# Changing a minibinder against a Pseudomonas ABM domain-containing protein

Our target is an ABM domain-containing protein from Pseudomonas.

Target sequence: MRSSDPCTPFSQFVEFVVDPLHVQDLVTALIARVERFTCLCPGFISAQVHVSEAGDRVLMQLSWPSRQYSELAIERSQTAEPDLLHLARQHHASALLFSTFNAVAQVCAVPAVEGRGQ

Starting binder: SEVEELKRRSAEIERRMGDGFDRVMRRKFERAEREAGESPEARREFEELLALMENSVAYYEAAAQ

Every structure here, and every gain, loss or neutral effect, is computed rather than measured.

## R23K + R27E + Y59Q

We begin with the binder changes R23K + R27E + Y59Q, and predicted affinity is about the same. On binder helix 2, R23 forms a salt bridge with target E71 but sits near the like-charged R67; K23 pairs with target E75 instead. Position 27 trades its own bridge to E75 for a hydrogen bond to target Q78. On helix 3, Y59 rests against target V17, R57 and L97, whereas Q59 only grazes the surface. Gains may offset losses, and the starting design remains the current lead.

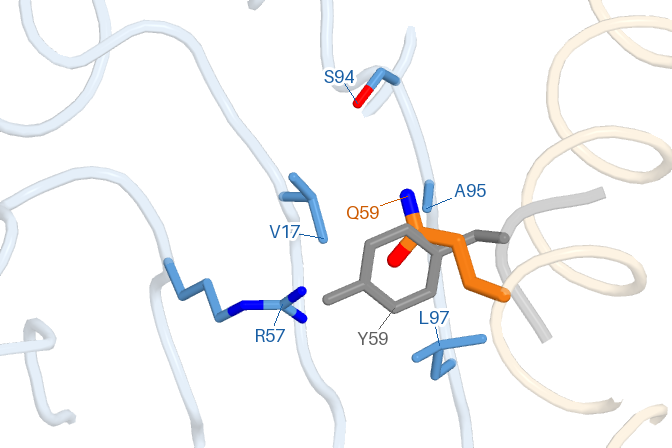
Y59Q, with the old side chain in gray, the new in orange, and target residues including V17, R57 and L97 in blue. Only one of the repeated predictions is pictured each time, with dashes for its possible hydrogen bonds; the text goes by what most predictions agree on, which may be fewer bonds.

## R27V + L52W + S56L

R27V + L52W + S56L is predicted to bind more weakly. In the current lead, helix 3 meets a target strand: binder L52 lies against target A95 and L96, and binder S56 hydrogen-bonds to the L96 backbone. Tryptophan may crowd this spot, and a leucine side chain cannot make that bond. This is inference, because the variant cannot be placed reliably on the target.

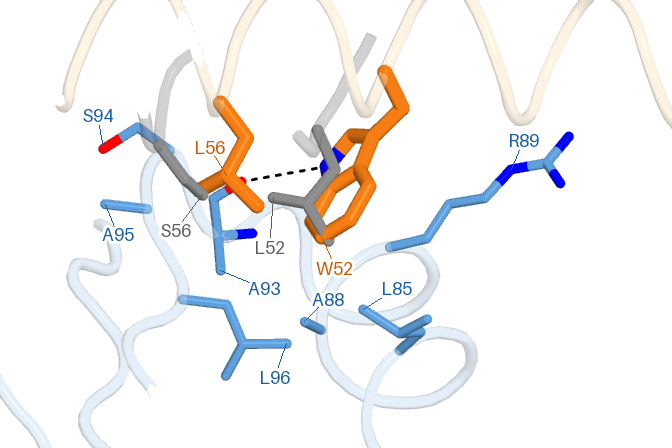
L52W and S56L, with target A88, R89, A95 and L96.

## R31M + E48L + L49Y

With R31M + E48L + L49Y, the predicted effect is neutral. Binder M31 settles against target Q78, L48 keeps the contact with target R89, and Y49 reaches beyond target L85 to H86 and R89. Binder E45 also gains a salt bridge to R89. Extra contacts, then, need not improve a design, and we keep none of these changes.

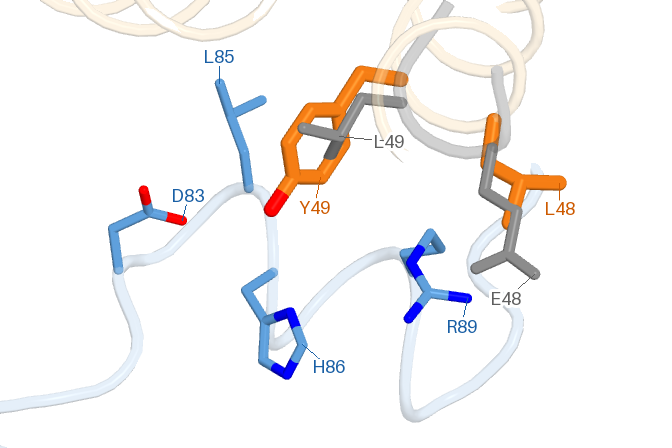
L49Y and E48L beside target L85, H86 and R89.

## F21Y + D22L + Y59R

F21Y + D22L + Y59R scores level with the current lead. On helix 2, F21 has no stable partner, while Y21 meets target F98; position 22 loses its own contact with that ring. Binder R59 still lies against target V17 and L97, but lacks the tyrosine's hydrogen bond to target R57. It looks like an even trade.

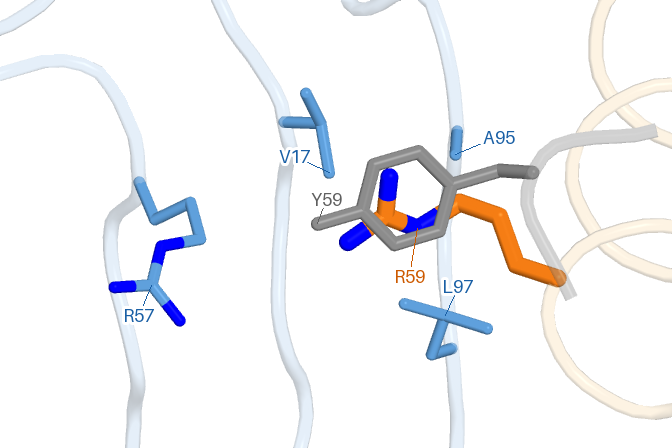
Y59R among target V17, R57, A95 and L97.

## E48Q + L49I + Y59F

Predicted affinity holds steady for E48Q + L49I + Y59F. Binder Q48 stays on target R89 and adds a hydrogen bond, while I49 retains target L85. F59 keeps target V17 and L97 but has no hydroxyl to offer R57, which suggests that this hydrogen bond is dispensable.

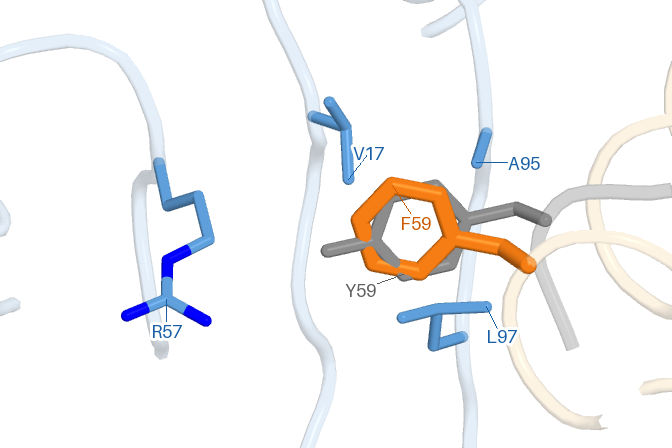
Y59F beside target V17, R57 and L97.

## E45A + L52R + Y59H

For E45A + L52R + Y59H, predicted affinity is lower, and no dependable bound structure emerges. Binder E45 has no lasting contact in the current lead, and position 59 has tolerated other residues. Suspicion therefore falls on L52R, which puts a charge where leucine meets the nonpolar target residues A95 and L96.

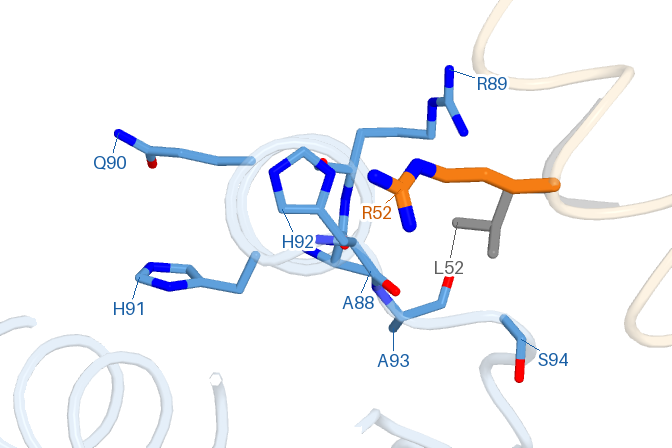
L52R, laid onto the current lead's pose, near target A88, R89 and A93.

## A11L + M25F + Y59R

A11L + M25F + Y59R is predicted to bind about as tightly as the current lead. Position 11, on helix 1, has no consistent contact before or after. On helix 2, F25 covers the same hydrophobic patch as methionine: target L85, L96 and F98. Binder R59 keeps target V17 but approaches the positive R57, while binder N55 picks up target S94.

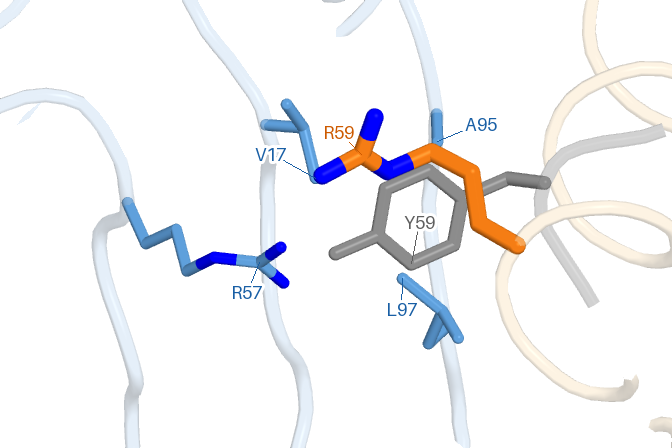
Y59R with target V17, R57, A95 and L97.

## E45K + E48N + L52Y

The predicted effect of E45K + E48N + L52Y is negative. The binding geometry is uncertain, so we reason from the current lead. Tyrosine may be too bulky for the leucine's place by target A95 and L96, and the other changes make helix 3 more positive near target R89.

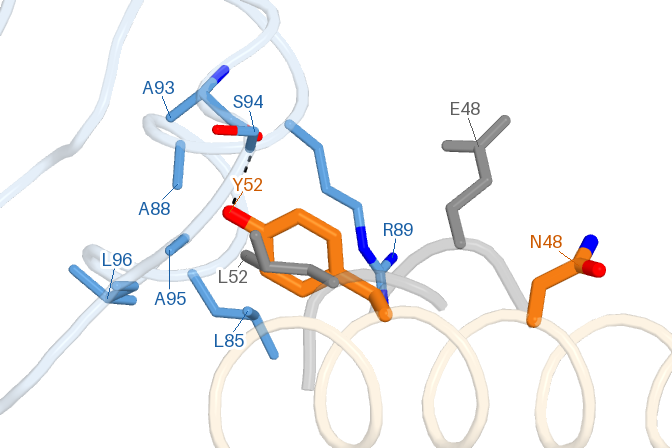
L52Y and E48N, with target R89, A95 and L96.

## R31T + E45R + L52P

R31T + E45R + L52P scores below the current lead and yields no trustworthy pose. Binder R31 and E45 have little contact to lose. Proline is the likelier cause, since it removes the leucine that meets the target strand and tends to disrupt a helix.

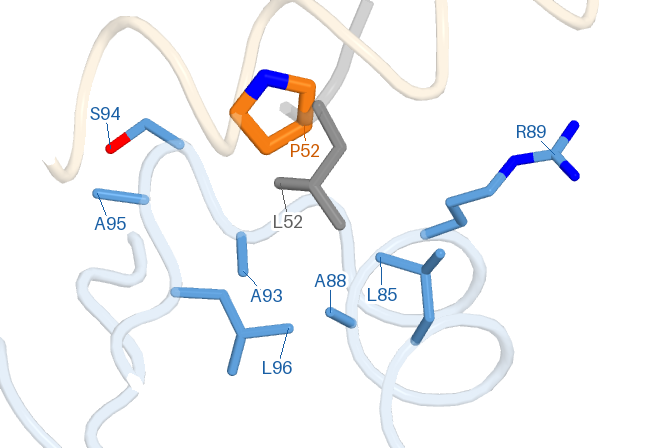
L52P near target A88, A95 and L96.

## R23Y + E48Q + L52K

R23Y + E48Q + L52K is inferior by the score, with its placement unresolved. Tyrosine cannot keep binder R23's salt bridge to target E71, and lysine brings a charge to the nonpolar contact at position 52. We have seen E48Q in a neutral variant, so it is less suspect.

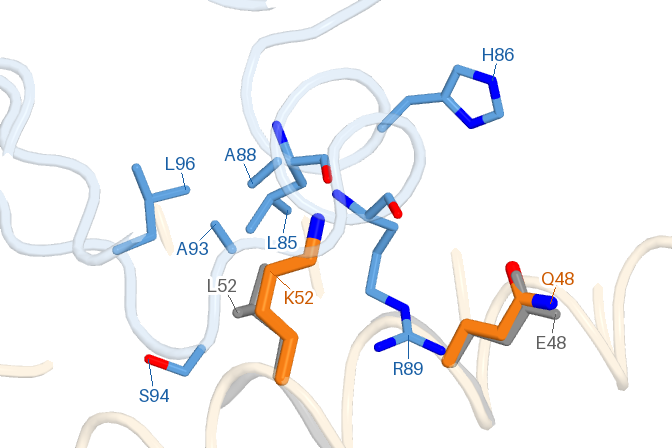
L52K and E48Q, overlaid on the current lead's pose, with target L85, R89 and L96.

## M25F + A42G + Y59R

M25F + A42G + Y59R leaves predicted affinity essentially unchanged. Binder F25 touches target L85 and F98, though not L96, and R59 lies along target V17 and L97. Position 42 engages the target with neither residue. Much of the hydrophobic contact survives, which may explain the tie.

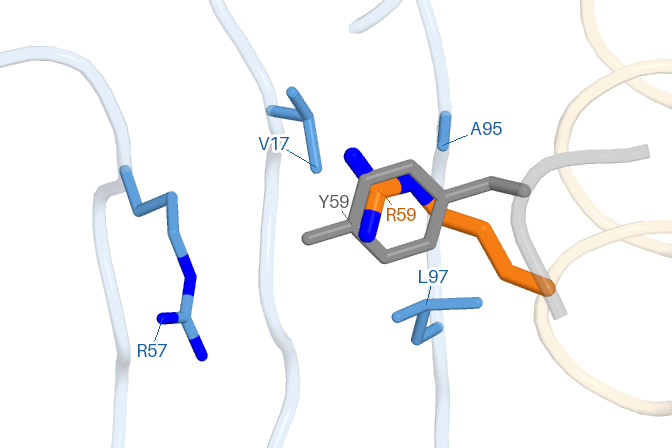
Y59R alongside target V17, R57 and L97.

## E48K + L52V + Y59R

Weaker binding is predicted for E48K + L52V + Y59R, and there is no reliable complex to inspect. Valine is hydrophobic, but shorter than leucine and less suited to a helix, so it may fit poorly against target A95 and L96. Binder K48 could also repel target R89.

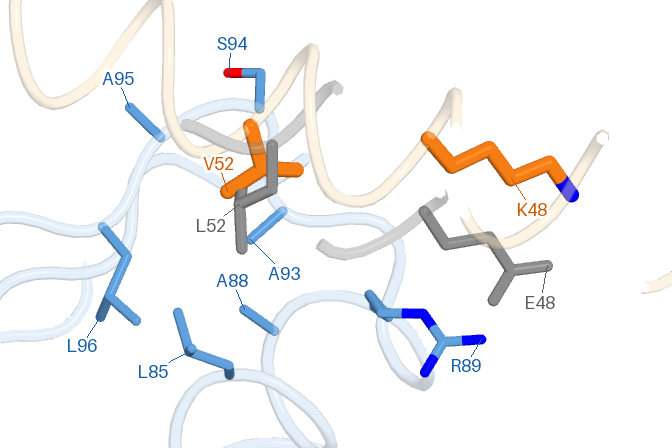
L52V and E48K beside target R89, A95 and L96.

## D22N + M25G + R27K

D22N + M25G + R27K scores on a par with the current lead. Yet binder N22 leaves target F98, and G25 retains only a trace of methionine's contacts, at target L85. K27 exchanges the salt bridge to target E75 for contact with Q78. Binder V24 and L52 lose target I74 and L96, respectively. The contacts do not explain why these losses cost so little.

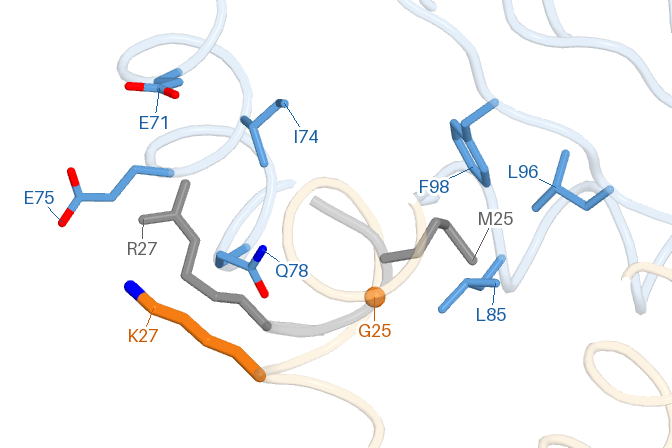
R27K and M25G, with target E75, Q78, L85 and F98.

## R31Q + L52G + Y59F

Predicted affinity is lower with R31Q + L52G + Y59F, and the pose is in doubt. Y59F has been tolerated before, and binder R31 only brushes target Q78. That points to glycine, which offers target A95 and L96 no side chain and may loosen helix 3.

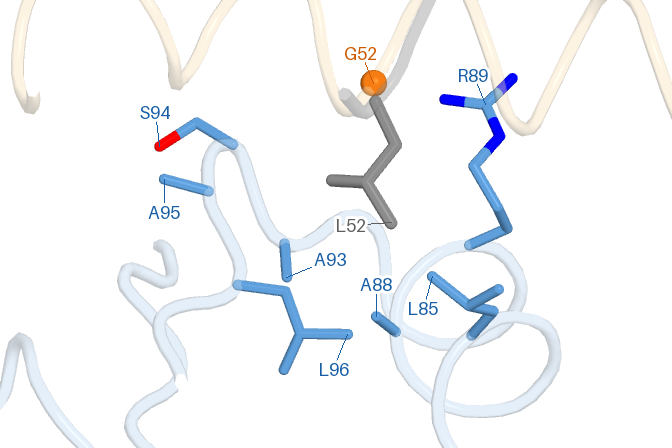
L52G, placed on the current lead's pose, near target A95 and L96.

## R31E + E35R + Y59R

R31E + E35R + Y59R has a neutral predicted effect. Neither new residue on helix 2 holds a target contact, which may be why reversing their charges is tolerated. Binder R59 again sits on target V17 near R57, and binder R27 adds contact with target Q78.

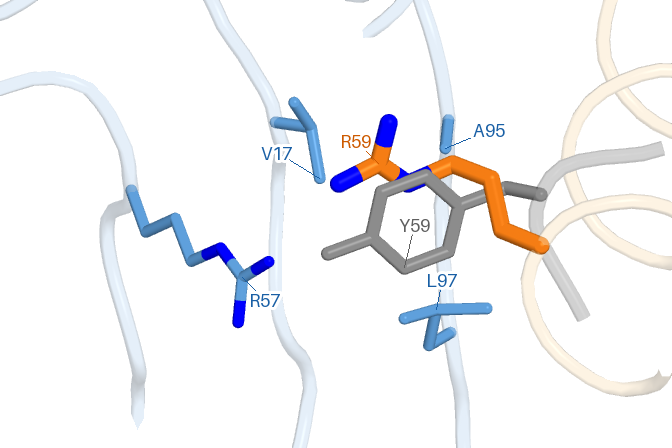
Y59R next to target V17, R57 and L97.

## D22G + L49V + S56D

D22G + L49V + S56D scores below the current lead, without a convincing bound arrangement. Aspartate puts a negative charge where binder S56 bonds to the backbone of target L96, and it cannot donate a hydrogen bond as serine can. The smaller residues at 22 and 49 may also lose contact with target F98 and L85.

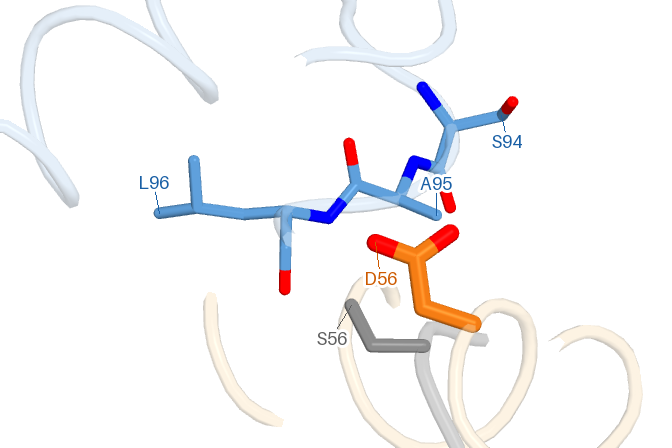
S56D, superimposed on the current lead's pose, beside target S94, A95 and L96.

## M25W + K28H + S56W

For M25W + K28H + S56W, the predicted effect is negative. We have no firm structure, but serine's close approach to the target strand probably leaves little room for tryptophan. Binder W25 could also crowd target L85, L96 and F98. The starting design is still the current lead.

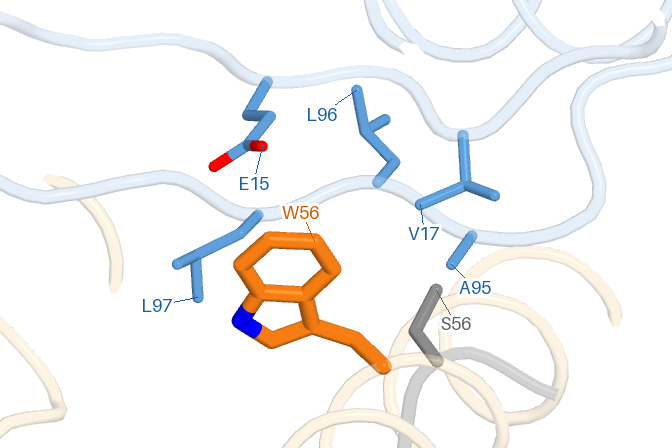
S56W with target V17, A95, L96 and L97.

## D22L + M25F + Y59R

D22L + M25F + Y59R is predicted to bind more tightly, and it becomes the current lead. Binder L22 and F25 both let go of target F98, though F25 keeps L85 and L96. R59 stays on target V17, close to R57, and binder L52 loses target L96. The gains are at target Q78, which takes a hydrogen bond involving the backbone at binder V24 and contacts binder R27.

Helix 2 may be seated better, but the contacts explain this only partly. Each change has appeared in neutral variants, so the credit belongs to the combination, and all three carry forward.

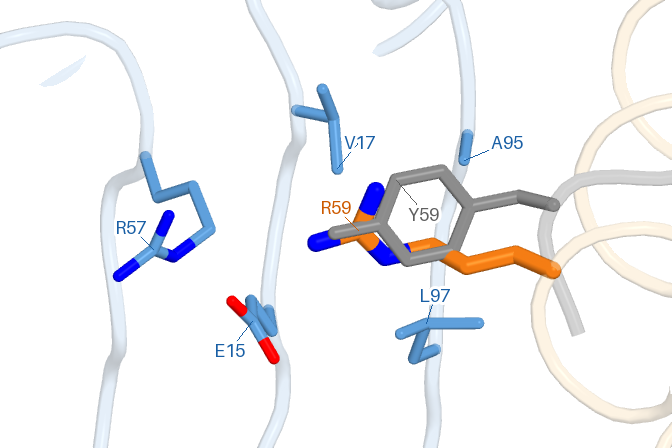
Y59R amid target E15, V17, R57 and L97.

## S10F + M17K + F21Y

We add S10F + M17K + F21Y, and predicted affinity is far higher, making this the current lead. The binder shifts on the target. Before the change, binder F21 lies on target L97 and F98; Y21 now nestles among target Q12, V14, I74, L84 and F98. That mostly hydrophobic site, with a polar glutamine, plausibly suits a ring bearing a hydroxyl.

On helix 1, K17 gains target S99, while F10 has no persistent contact. Binder G18, D19 and L22 newly engage target R67, T100 and F98, respectively. In exchange, binder V24 loses its bond to target Q78 and its contact with F98, and F25 leaves target L96. F21Y was earlier part of a neutral variant, so we cannot credit it alone.

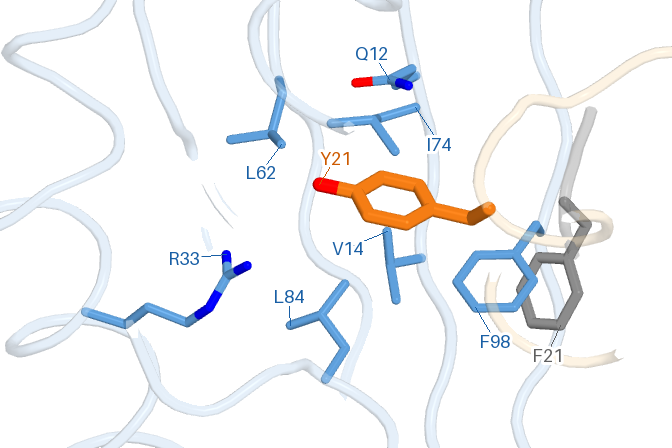
F21Y, with the old binder laid onto the new pose, among target Q12, V14, I74, L84 and F98.

## What this target wants from a binder

The best design carries S10F + M17K + F21Y + D22L + M25F + Y59R. It scores far above the start, and its interface is predicted with confidence.

Final binder: SEVEELKRRFAEIERRKGDGYLRVFRRKFERAEREAGESPEARREFEELLALMENSVARYEAAAQ

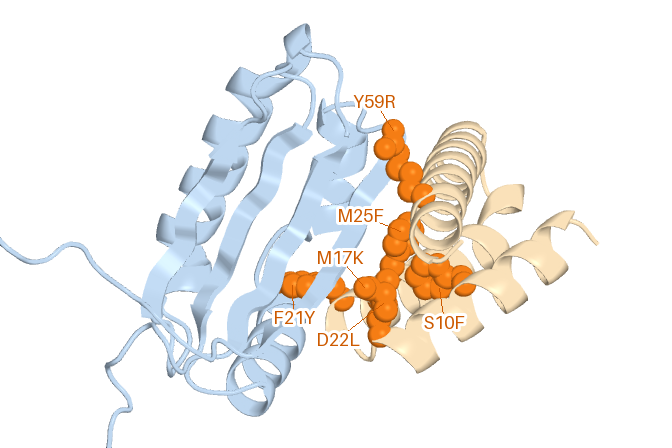
The final complex, with the target pale blue, the binder pale orange, and side chains that differ from the start as orange spheres.

On binder helix 3, the predictions favor leucine at 52, against target A95 and L96, and a small hydrogen-bonding serine at 56, against the L96 backbone. Every variant that replaces either scores lower, although neither is ever changed alone. In the final model, binder N55 and Y60 add hydrogen bonds to the same strand's backbone, at target S94 and F98.

On helix 2, they favor aromatic Y21 in the hydrophobic site around target V14, I74 and F98, with nonpolar L22 and F25 on target F98 and L85. These come as a set with the other retained changes. Complementary charges accompany them: binder R23 pairs with target E71 and E75, binder K28 with target D83, and binder E45 and E48 with target R89. Binder position 59 is more permissive, accepting tyrosine, phenylalanine, glutamine or arginine.

The predictions argue against charged or bulky residues at binder positions 52 and 56, and against proline or a shorter side chain at 52. They favor preserving that close fit to the target strand while varying the residues around the start of helix 2 in combination.